Student: What is the target, and where does the binder sit?

Tutor: The target is an acetyltransferase. The site is a mostly helical surface, with neighbouring loops and a little of a strand.

Student: The target sequence is: MNGTASIDARLAVRAYRPSDCAACALIYVRARIVAFPWRPATSFALADFERDSQDESVLVAERDGQVVGLLSVCPDERFIHLLFVDPDHHRTGVGRRLLAHALEALGPRVWLKCQQKNLPALAFYRSQGWSVTPGGADEVGPWSYVASPAANVAQP

The starting minibinder, 81 residues long, is: MEEEEEDEEADRILKKFLAAIKKFAEEGDIEELMKILNEIAVFATKNHPGSRELYDAFRRAYSLIMSLKENGGDFLETFER

Predicted complex (target, then binder):
């Protein structure tokens, strides 16, 4: 694990600023290309980030001065709408750090939806102790509710 | 073989980018620059994962173009600051 501790020590989560827009737009395109290979890559536009995060609370993960991940939440609903990490930073703790920060800020009973075809994302959430239960289906296919761990959220 | 196809696609994208710059300089058409930036992002994601320098340059270009879009085309002053 050479250098991992140093990299993790330089990873920070903070509130989104308008100057982060380019990084987040790029991450949102890049991460979706990798996460949703059954969809045409041309269906993911740079403009999608601002549209999809409109009126939401956005957190960014920053490593070595660069934004490498984003999380967008509907604050009144305790609902994580977007969670995406730059593909070049997968498996380096970014997603875990974003989720931890969101739980710290929002408290318990945080939720998100995940397409059932997105097996890597479901495996990630389960590895973090989040529960996965069937939710519903839409035109893209079936999706699951993913909920924050219930047993330890009462740690004030 | 795959490298030759990738090089041909890169050439097409570069030519589109140069044409979009010319169109912006002649007509102020920033929307064509936005379209080609999306194409570059898709191409780079598929063919050049891990190129920090490319993505740094992309983010700077995108930020400048978005600033120009909001500021009504004060492009040269933005670059010189």

Tutor: Every structure and outcome here is predicted by a model, with no experimental check. Each design edits the parent, meaning the best binder so far.

Student: Binder S63, in helix 3, grazes target A22. What does S63A do?

Tutor: The predicted effect is positive, so this becomes the parent. A63 still only grazes A22, so contacts don't explain the gain; alanine may simply stabilize the helix.

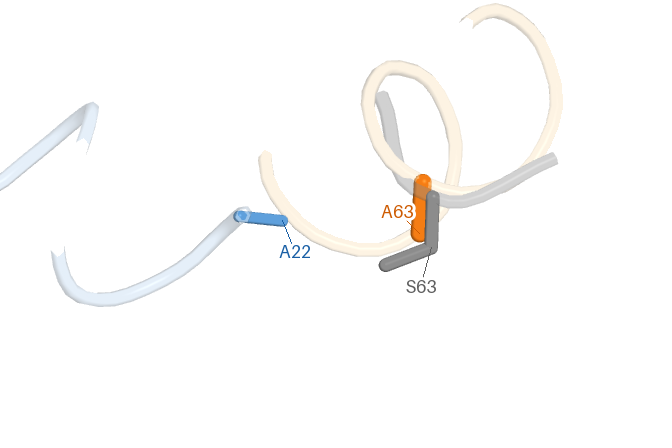
S63A beside target A22, with the old side chain gray, the new one orange and target residues blue. Throughout, dashed lines are the polar contacts of just the one model drawn; the discussion ignores those that don't recur across predictions.

Student: What about V42D with R52K? V42, in helix 2, rests on target I33 and A41, while R52, in helix 3, has no lasting contact.

Tutor: The predicted effect is strongly negative, and the binder cannot be placed reliably. A charge against that nonpolar patch is a plausible cause, though neither edit is isolated.

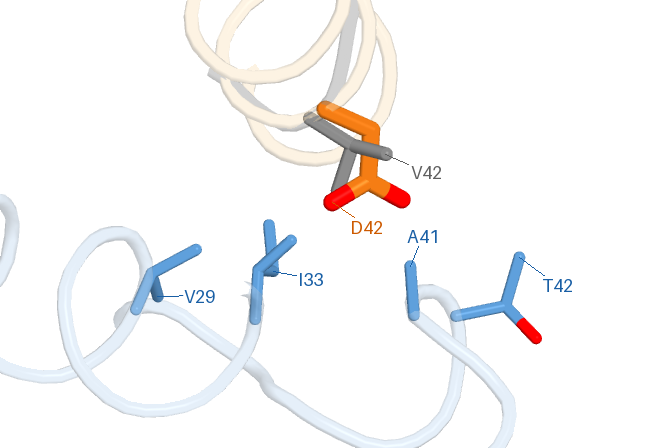
V42D laid onto the parent's pose, near target V29, I33, A41 and T42.

Student: And T45L, G50K, R59L and Y62L? T45 touches target I33 and hydrogen-bonds to R30, and the loop backbone at G50 bonds to target D88. R59 meets target A23, and Y62 covers target A22, A25 and L46.

Tutor: Together they have a large negative predicted effect, leaving no trustworthy pose. Losing a hydroxyl and a broad aromatic ring could both matter, but the blame can't be divided.

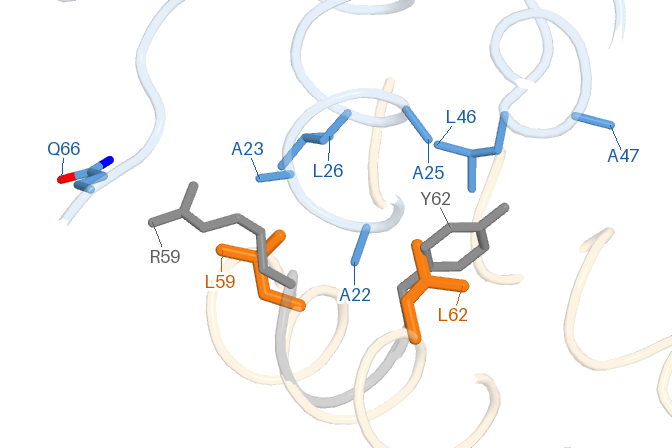
Y62L and R59L near target A22, A23, A25 and L46.

Student: How do D11E and L37V fare? D11, in helix 1, has no steady partner, and L37, in helix 2, brushes target L46.

Tutor: The predicted effect is sharply negative, and the placement becomes uncertain. Such sparse contacts don't explain it, although valine generally suits helices less than leucine.

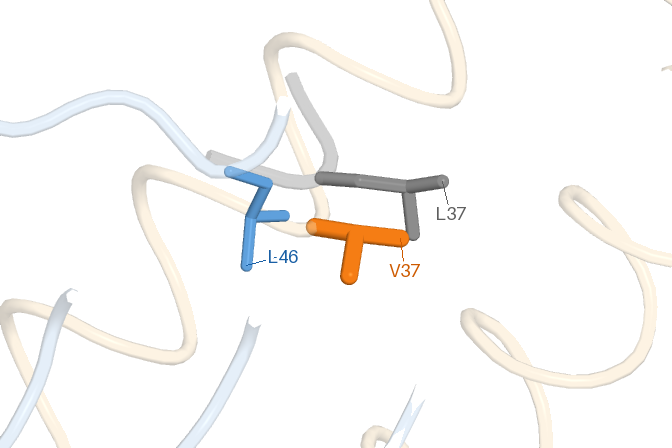
L37V beside target L46.

Student: What of L37T, N38Q, T45S and Y62W? N38 hydrogen-bonds to the backbone of target F44 and L46 and lies against target A45 and L46. The others touch the target as before.

Tutor: This design has a strongly negative predicted effect, with no dependable complex. Reshaping so many interface side chains at once may spoil the fit.

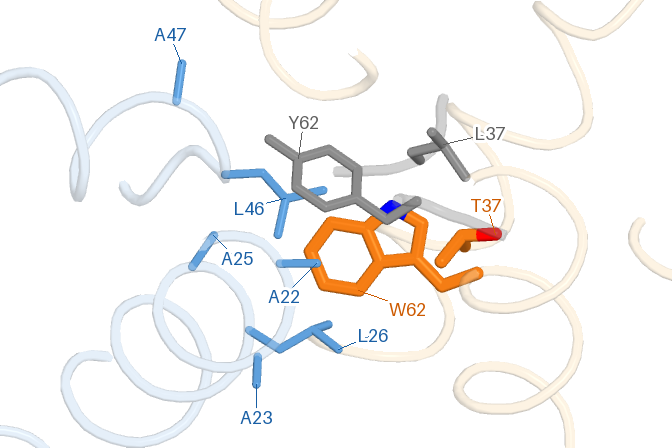
Y62W and L37T near target A22, A25, L26 and L46.

Student: Suppose N38D alone replaces that backbone-bonding asparagine?

Tutor: The predicted effect is negative and large, and no convincing pose remains. Aspartate has nearly the same shape but cannot donate a hydrogen bond, which suggests that the target backbone there suits a neutral amide.

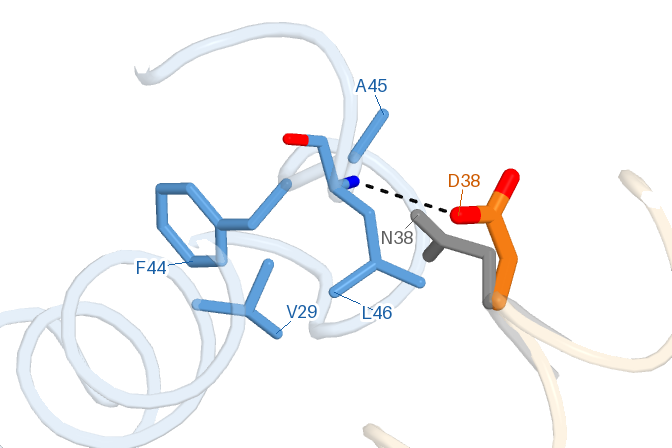
N38D beside target F44, A45 and L46.

Student: What happens with P49R and Y55K? Loop residue P49 skims target R30 and D88. Y55, in helix 3, lies on target L26 and R30 and hydrogen-bonds to the latter.

Tutor: Their predicted effect is strongly negative. R49 finds no stable partner. K55 touches L26 and forms a salt bridge with D88, but sits near the like-charged R30. Binder Y62 gains target C21, while binder G50 loses its bond to D88. Removing proline may unsettle the loop, but the pair doesn't separate the edits.

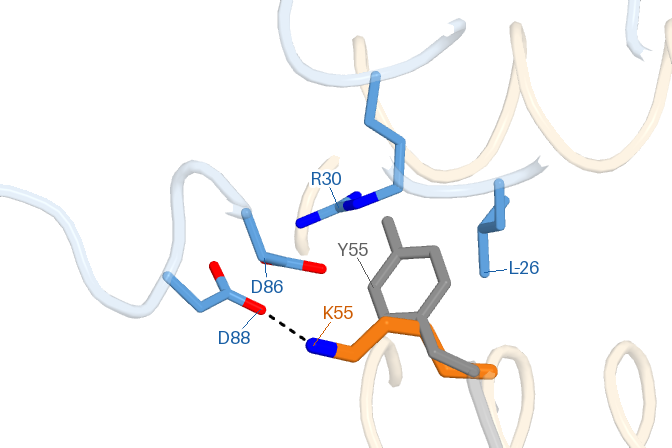
Y55K among target L26, R30, D86 and D88.

Student: And G50H with M66L? G50 has that backbone bond to target D88, and M66, in helix 3, just reaches target E50.

Tutor: Here the predicted effect is positive, and both edits join S63A in the parent. H50 hydrogen-bonds to D88, and L66 settles onto target C21 and A22. The binder's P49 backbone also bonds to target R30, and its R59 to target Q66. Better nonpolar packing, a better seated loop, or both may account for it.

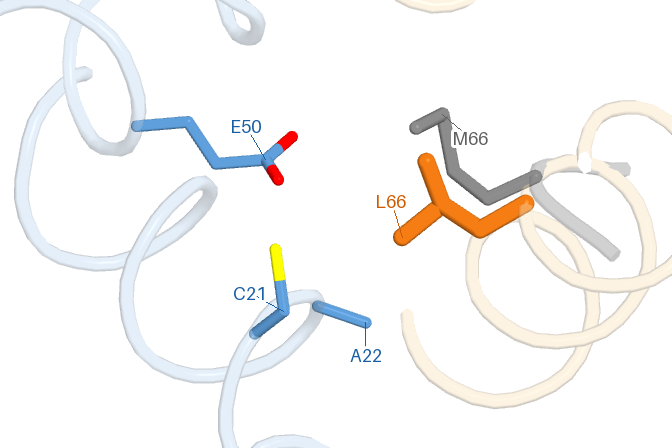
M66L near target C21, A22 and E50.

Student: What about N38Q, R52S, Y62V and A63V? N38 holds the target backbone and Y62 covers target A22, A25 and L46. R52 grazes target Q66 and H89, and A63 grazes target A22.

Tutor: A large negative effect is predicted, without a reliable pose. Valine probably cannot fill the tyrosine's space, though the other edits may contribute.

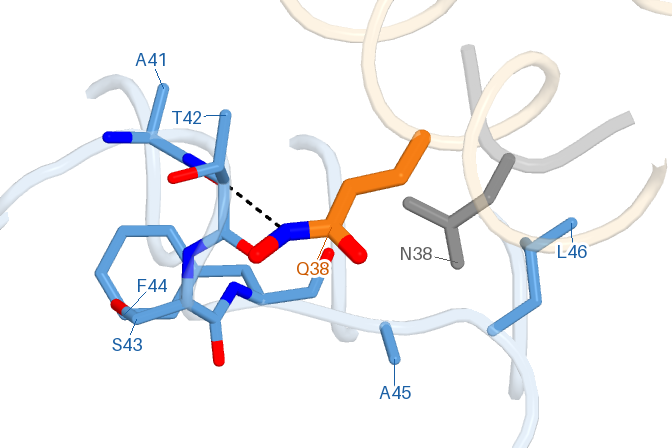
N38Q beside the target stretch from A41 to L46.

Student: Binder D56, in helix 3, hydrogen-bonds to target Q66. What follows from D56R?

Tutor: The predicted effect is strongly negative. R56 makes no lasting contact, and binder L66 slips off target A22. A long, positive side chain near the binder's own R52 and R59 may disturb how the helix sits.

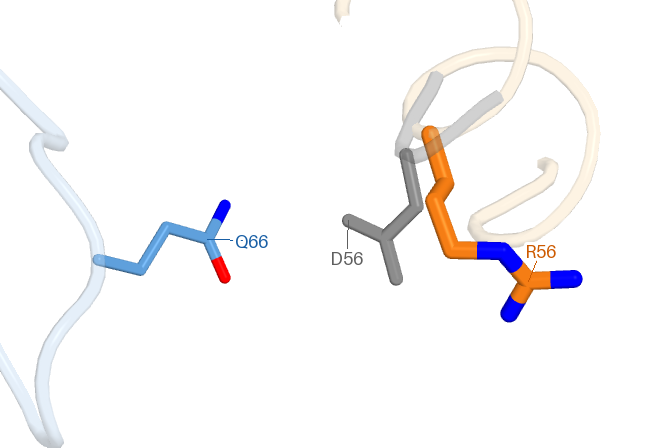
D56R beside target Q66.

Student: And D56E with L66V, where D56 bonds to target Q66 and L66 rests on target C21 and A22?

Tutor: That pair is also strongly negative in its predicted effect. E56 only brushes Q66, V66 loses hold of the target, and binder R59 no longer bonds to Q66. Valine seems too short to reach the patch, but either edit could be costly.

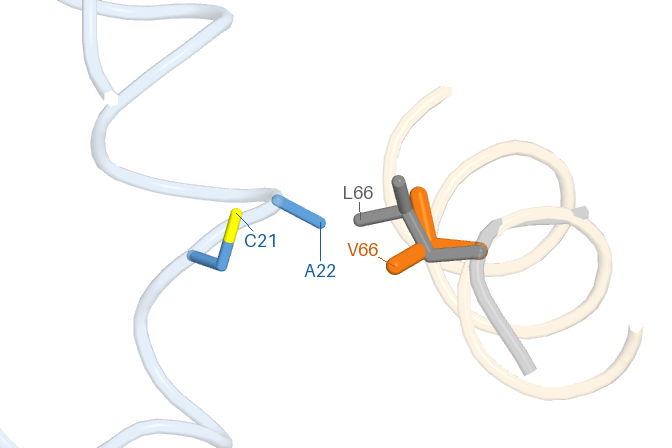
L66V near target C21 and A22.

Student: How about A41V, Y55K, D56N and E70K? Binder A41, in helix 2, skims target L26 and V29. Y55 lies on target L26 and R30, D56 bonds to target Q66, and E70, in helix 3, has no steady contact.

Tutor: The predicted effect is positive, and all four pass into the parent. V41 presses against L26, and K55 forms salt bridges with target D86 and D88, despite lying against R30. N56 only grazes Q66, and K70 stays free. Binder L37 gains packing with target L46 as binder F58 loses it, and binder R59 trades Q66 for target A22.

Y55K also appeared in a losing design, so context seems to matter. Perhaps V41 covers L26 in the tyrosine's absence while lysine reaches the acidic loop, but no edit can take sole credit.

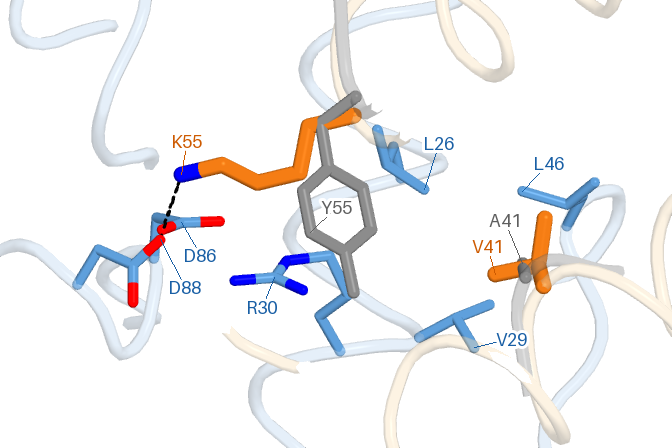
Y55K and A41V among target L26, V29, R30, D86 and D88.

Student: What do M34A, N38K, P49M and N56G do? M34, in helix 2, brushes target A47, and N56 brushes target Q66. N38 bonds to the backbone of target F44 and L46, and the P49 backbone to target R30.

Tutor: Their predicted effect is negative. K38 bonds to the backbone of target T42 instead and leans on target L46, which A34 grazes. M49 and G56 hold nothing, though binder H50 and R52 gain packing with target D88 and Q66, respectively. The lost backbone bonds may outweigh those gains.

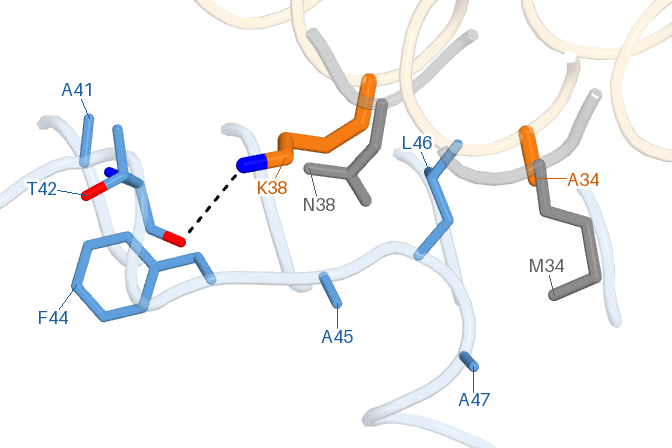
N38K and M34A near target T42, F44, L46 and A47.

Student: And L37V, N38Q, H50G and K55I? L37 touches target L46, N38 holds the target backbone, H50 bonds to target D88, and K55 pairs with target D86 and D88.

Tutor: The effect is predicted to be strongly negative. V37 and Q38 preserve the old contacts, but G50 hardly reaches D88, and I55 lies on target R30 without salt bridges. Among other shifts, binder P49 loses its bond to R30 and binder F58 leaves target L26. A weaker hold on the acidic loop is a likely contributor.

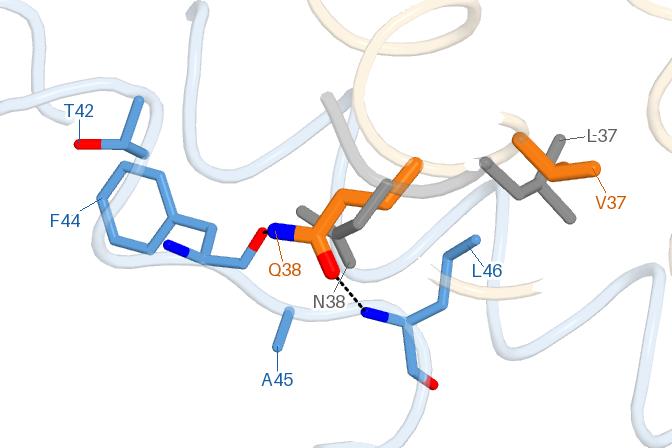
N38Q and L37V beside target T42, F44, A45 and L46.

Student: Binder R59, in helix 3, lies across target A22 and A23. What does R59T change?

Tutor: The predicted effect is neutral, so the parent stays. T59 touches the same alanines, suggesting that modest packing matters more here than charge.

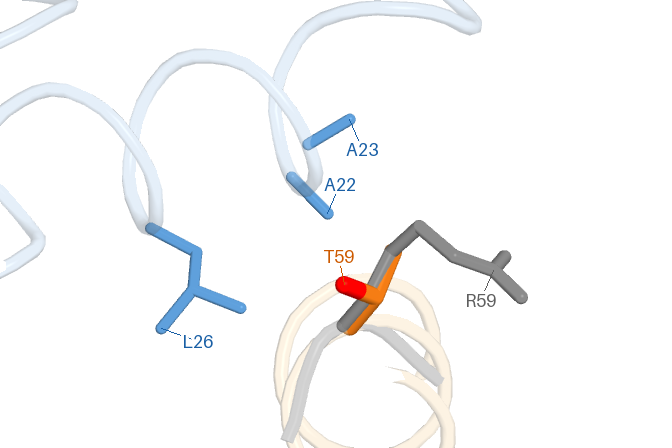
R59T near target A22, A23 and L26.

Student: What of V42M with L66T? V42 sits on target I33 and A41, and L66 on target C21 and A22.

Tutor: The predicted effect is negative, by a wide margin. M42 keeps those contacts and adds target T42, and some packing appears elsewhere, but T66 loses its patch. That echoes V66 and points to leucine's reach, although the bulkier methionine may also cost something.

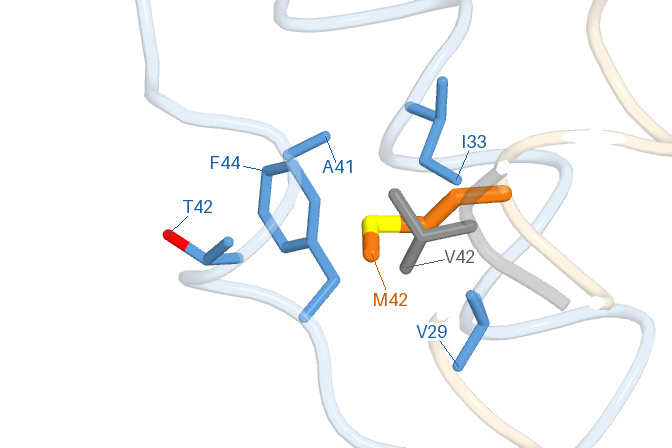
V42M among target I33, A41, T42 and F44.

Student: Binder R52 has no steady target contact in this parent. What about R52Q?

Tutor: Its predicted effect is negligible, and the edit isn't kept. Q52 only skims target Q66, consistent with a peripheral position.

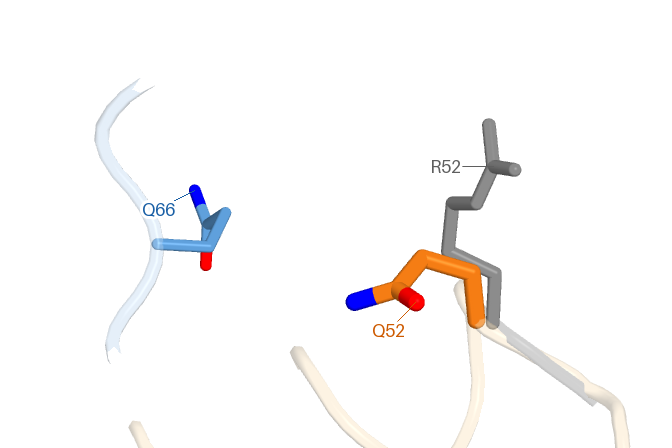
R52Q beside target Q66.

Student: And K46V, where binder K46, in helix 2, lightly touches target I33 and A41?

Tutor: The predicted effect is essentially neutral, leaving the parent unchanged. V46 just brushes I33, probably too little to matter.

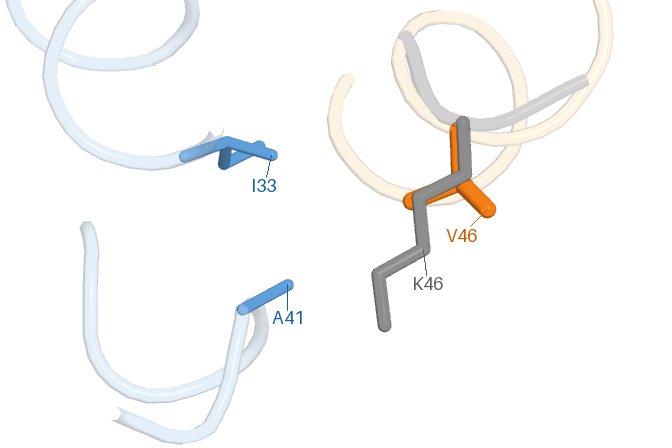
K46V near target I33 and A41.

Student: Which design is best overall?

Tutor: The one carrying A41V, G50H, Y55K, D56N, S63A, M66L and E70K. It is predicted to be far better than the start, with a confidently modelled interface.

Its sequence is: MEEEEEDEEADRILKKFLAAIKKFAEEGDIEELMKILNEIVVFATKNHPHSRELKNAFRRAYALILSLKKNGGDFLETFER

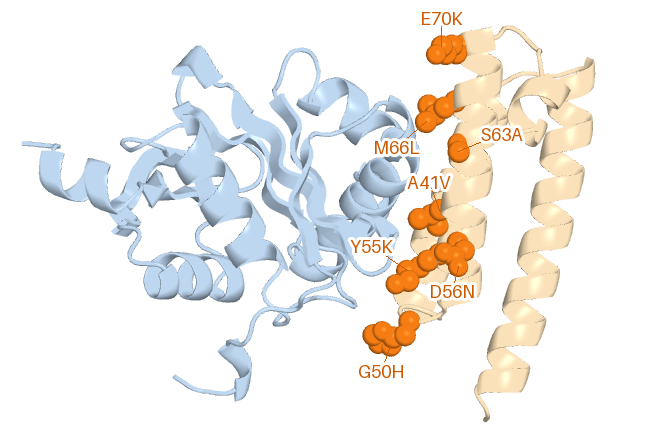
The whole final complex, with the target pale blue, the binder pale orange and side chains that differ from the start as orange spheres.

Student: So what does this target want from a binder?

Tutor: The predictions favor two helices supplying well-fitted, largely nonpolar packing. From helix 2, L37 meets target L46, V41 meets target L26, V42 meets target I33 and A41, and T45 meets target R30 and I33. From helix 3, aromatic F58 covers target L26, Y62 covers target A22, A25 and L46, and L66 reaches target C21 and A22.

Around that, they favor polar anchors: binder N38's amide on the backbone of target F44 and L46, the binder's P49 backbone on target R30, and binder H50 and K55 facing the target's acidic loop at D86 and D88. Alanine is preferred to serine at binder position 63, while positions 46, 52 and 59 tolerate the single edits tried.

On the binder, the predictions argue most directly against aspartate at 38 and arginine at 56. On the weaker evidence of combined edits, they also disfavor an acid at 42, a shorter side chain at 66, and replacing L37, P49 or Y62.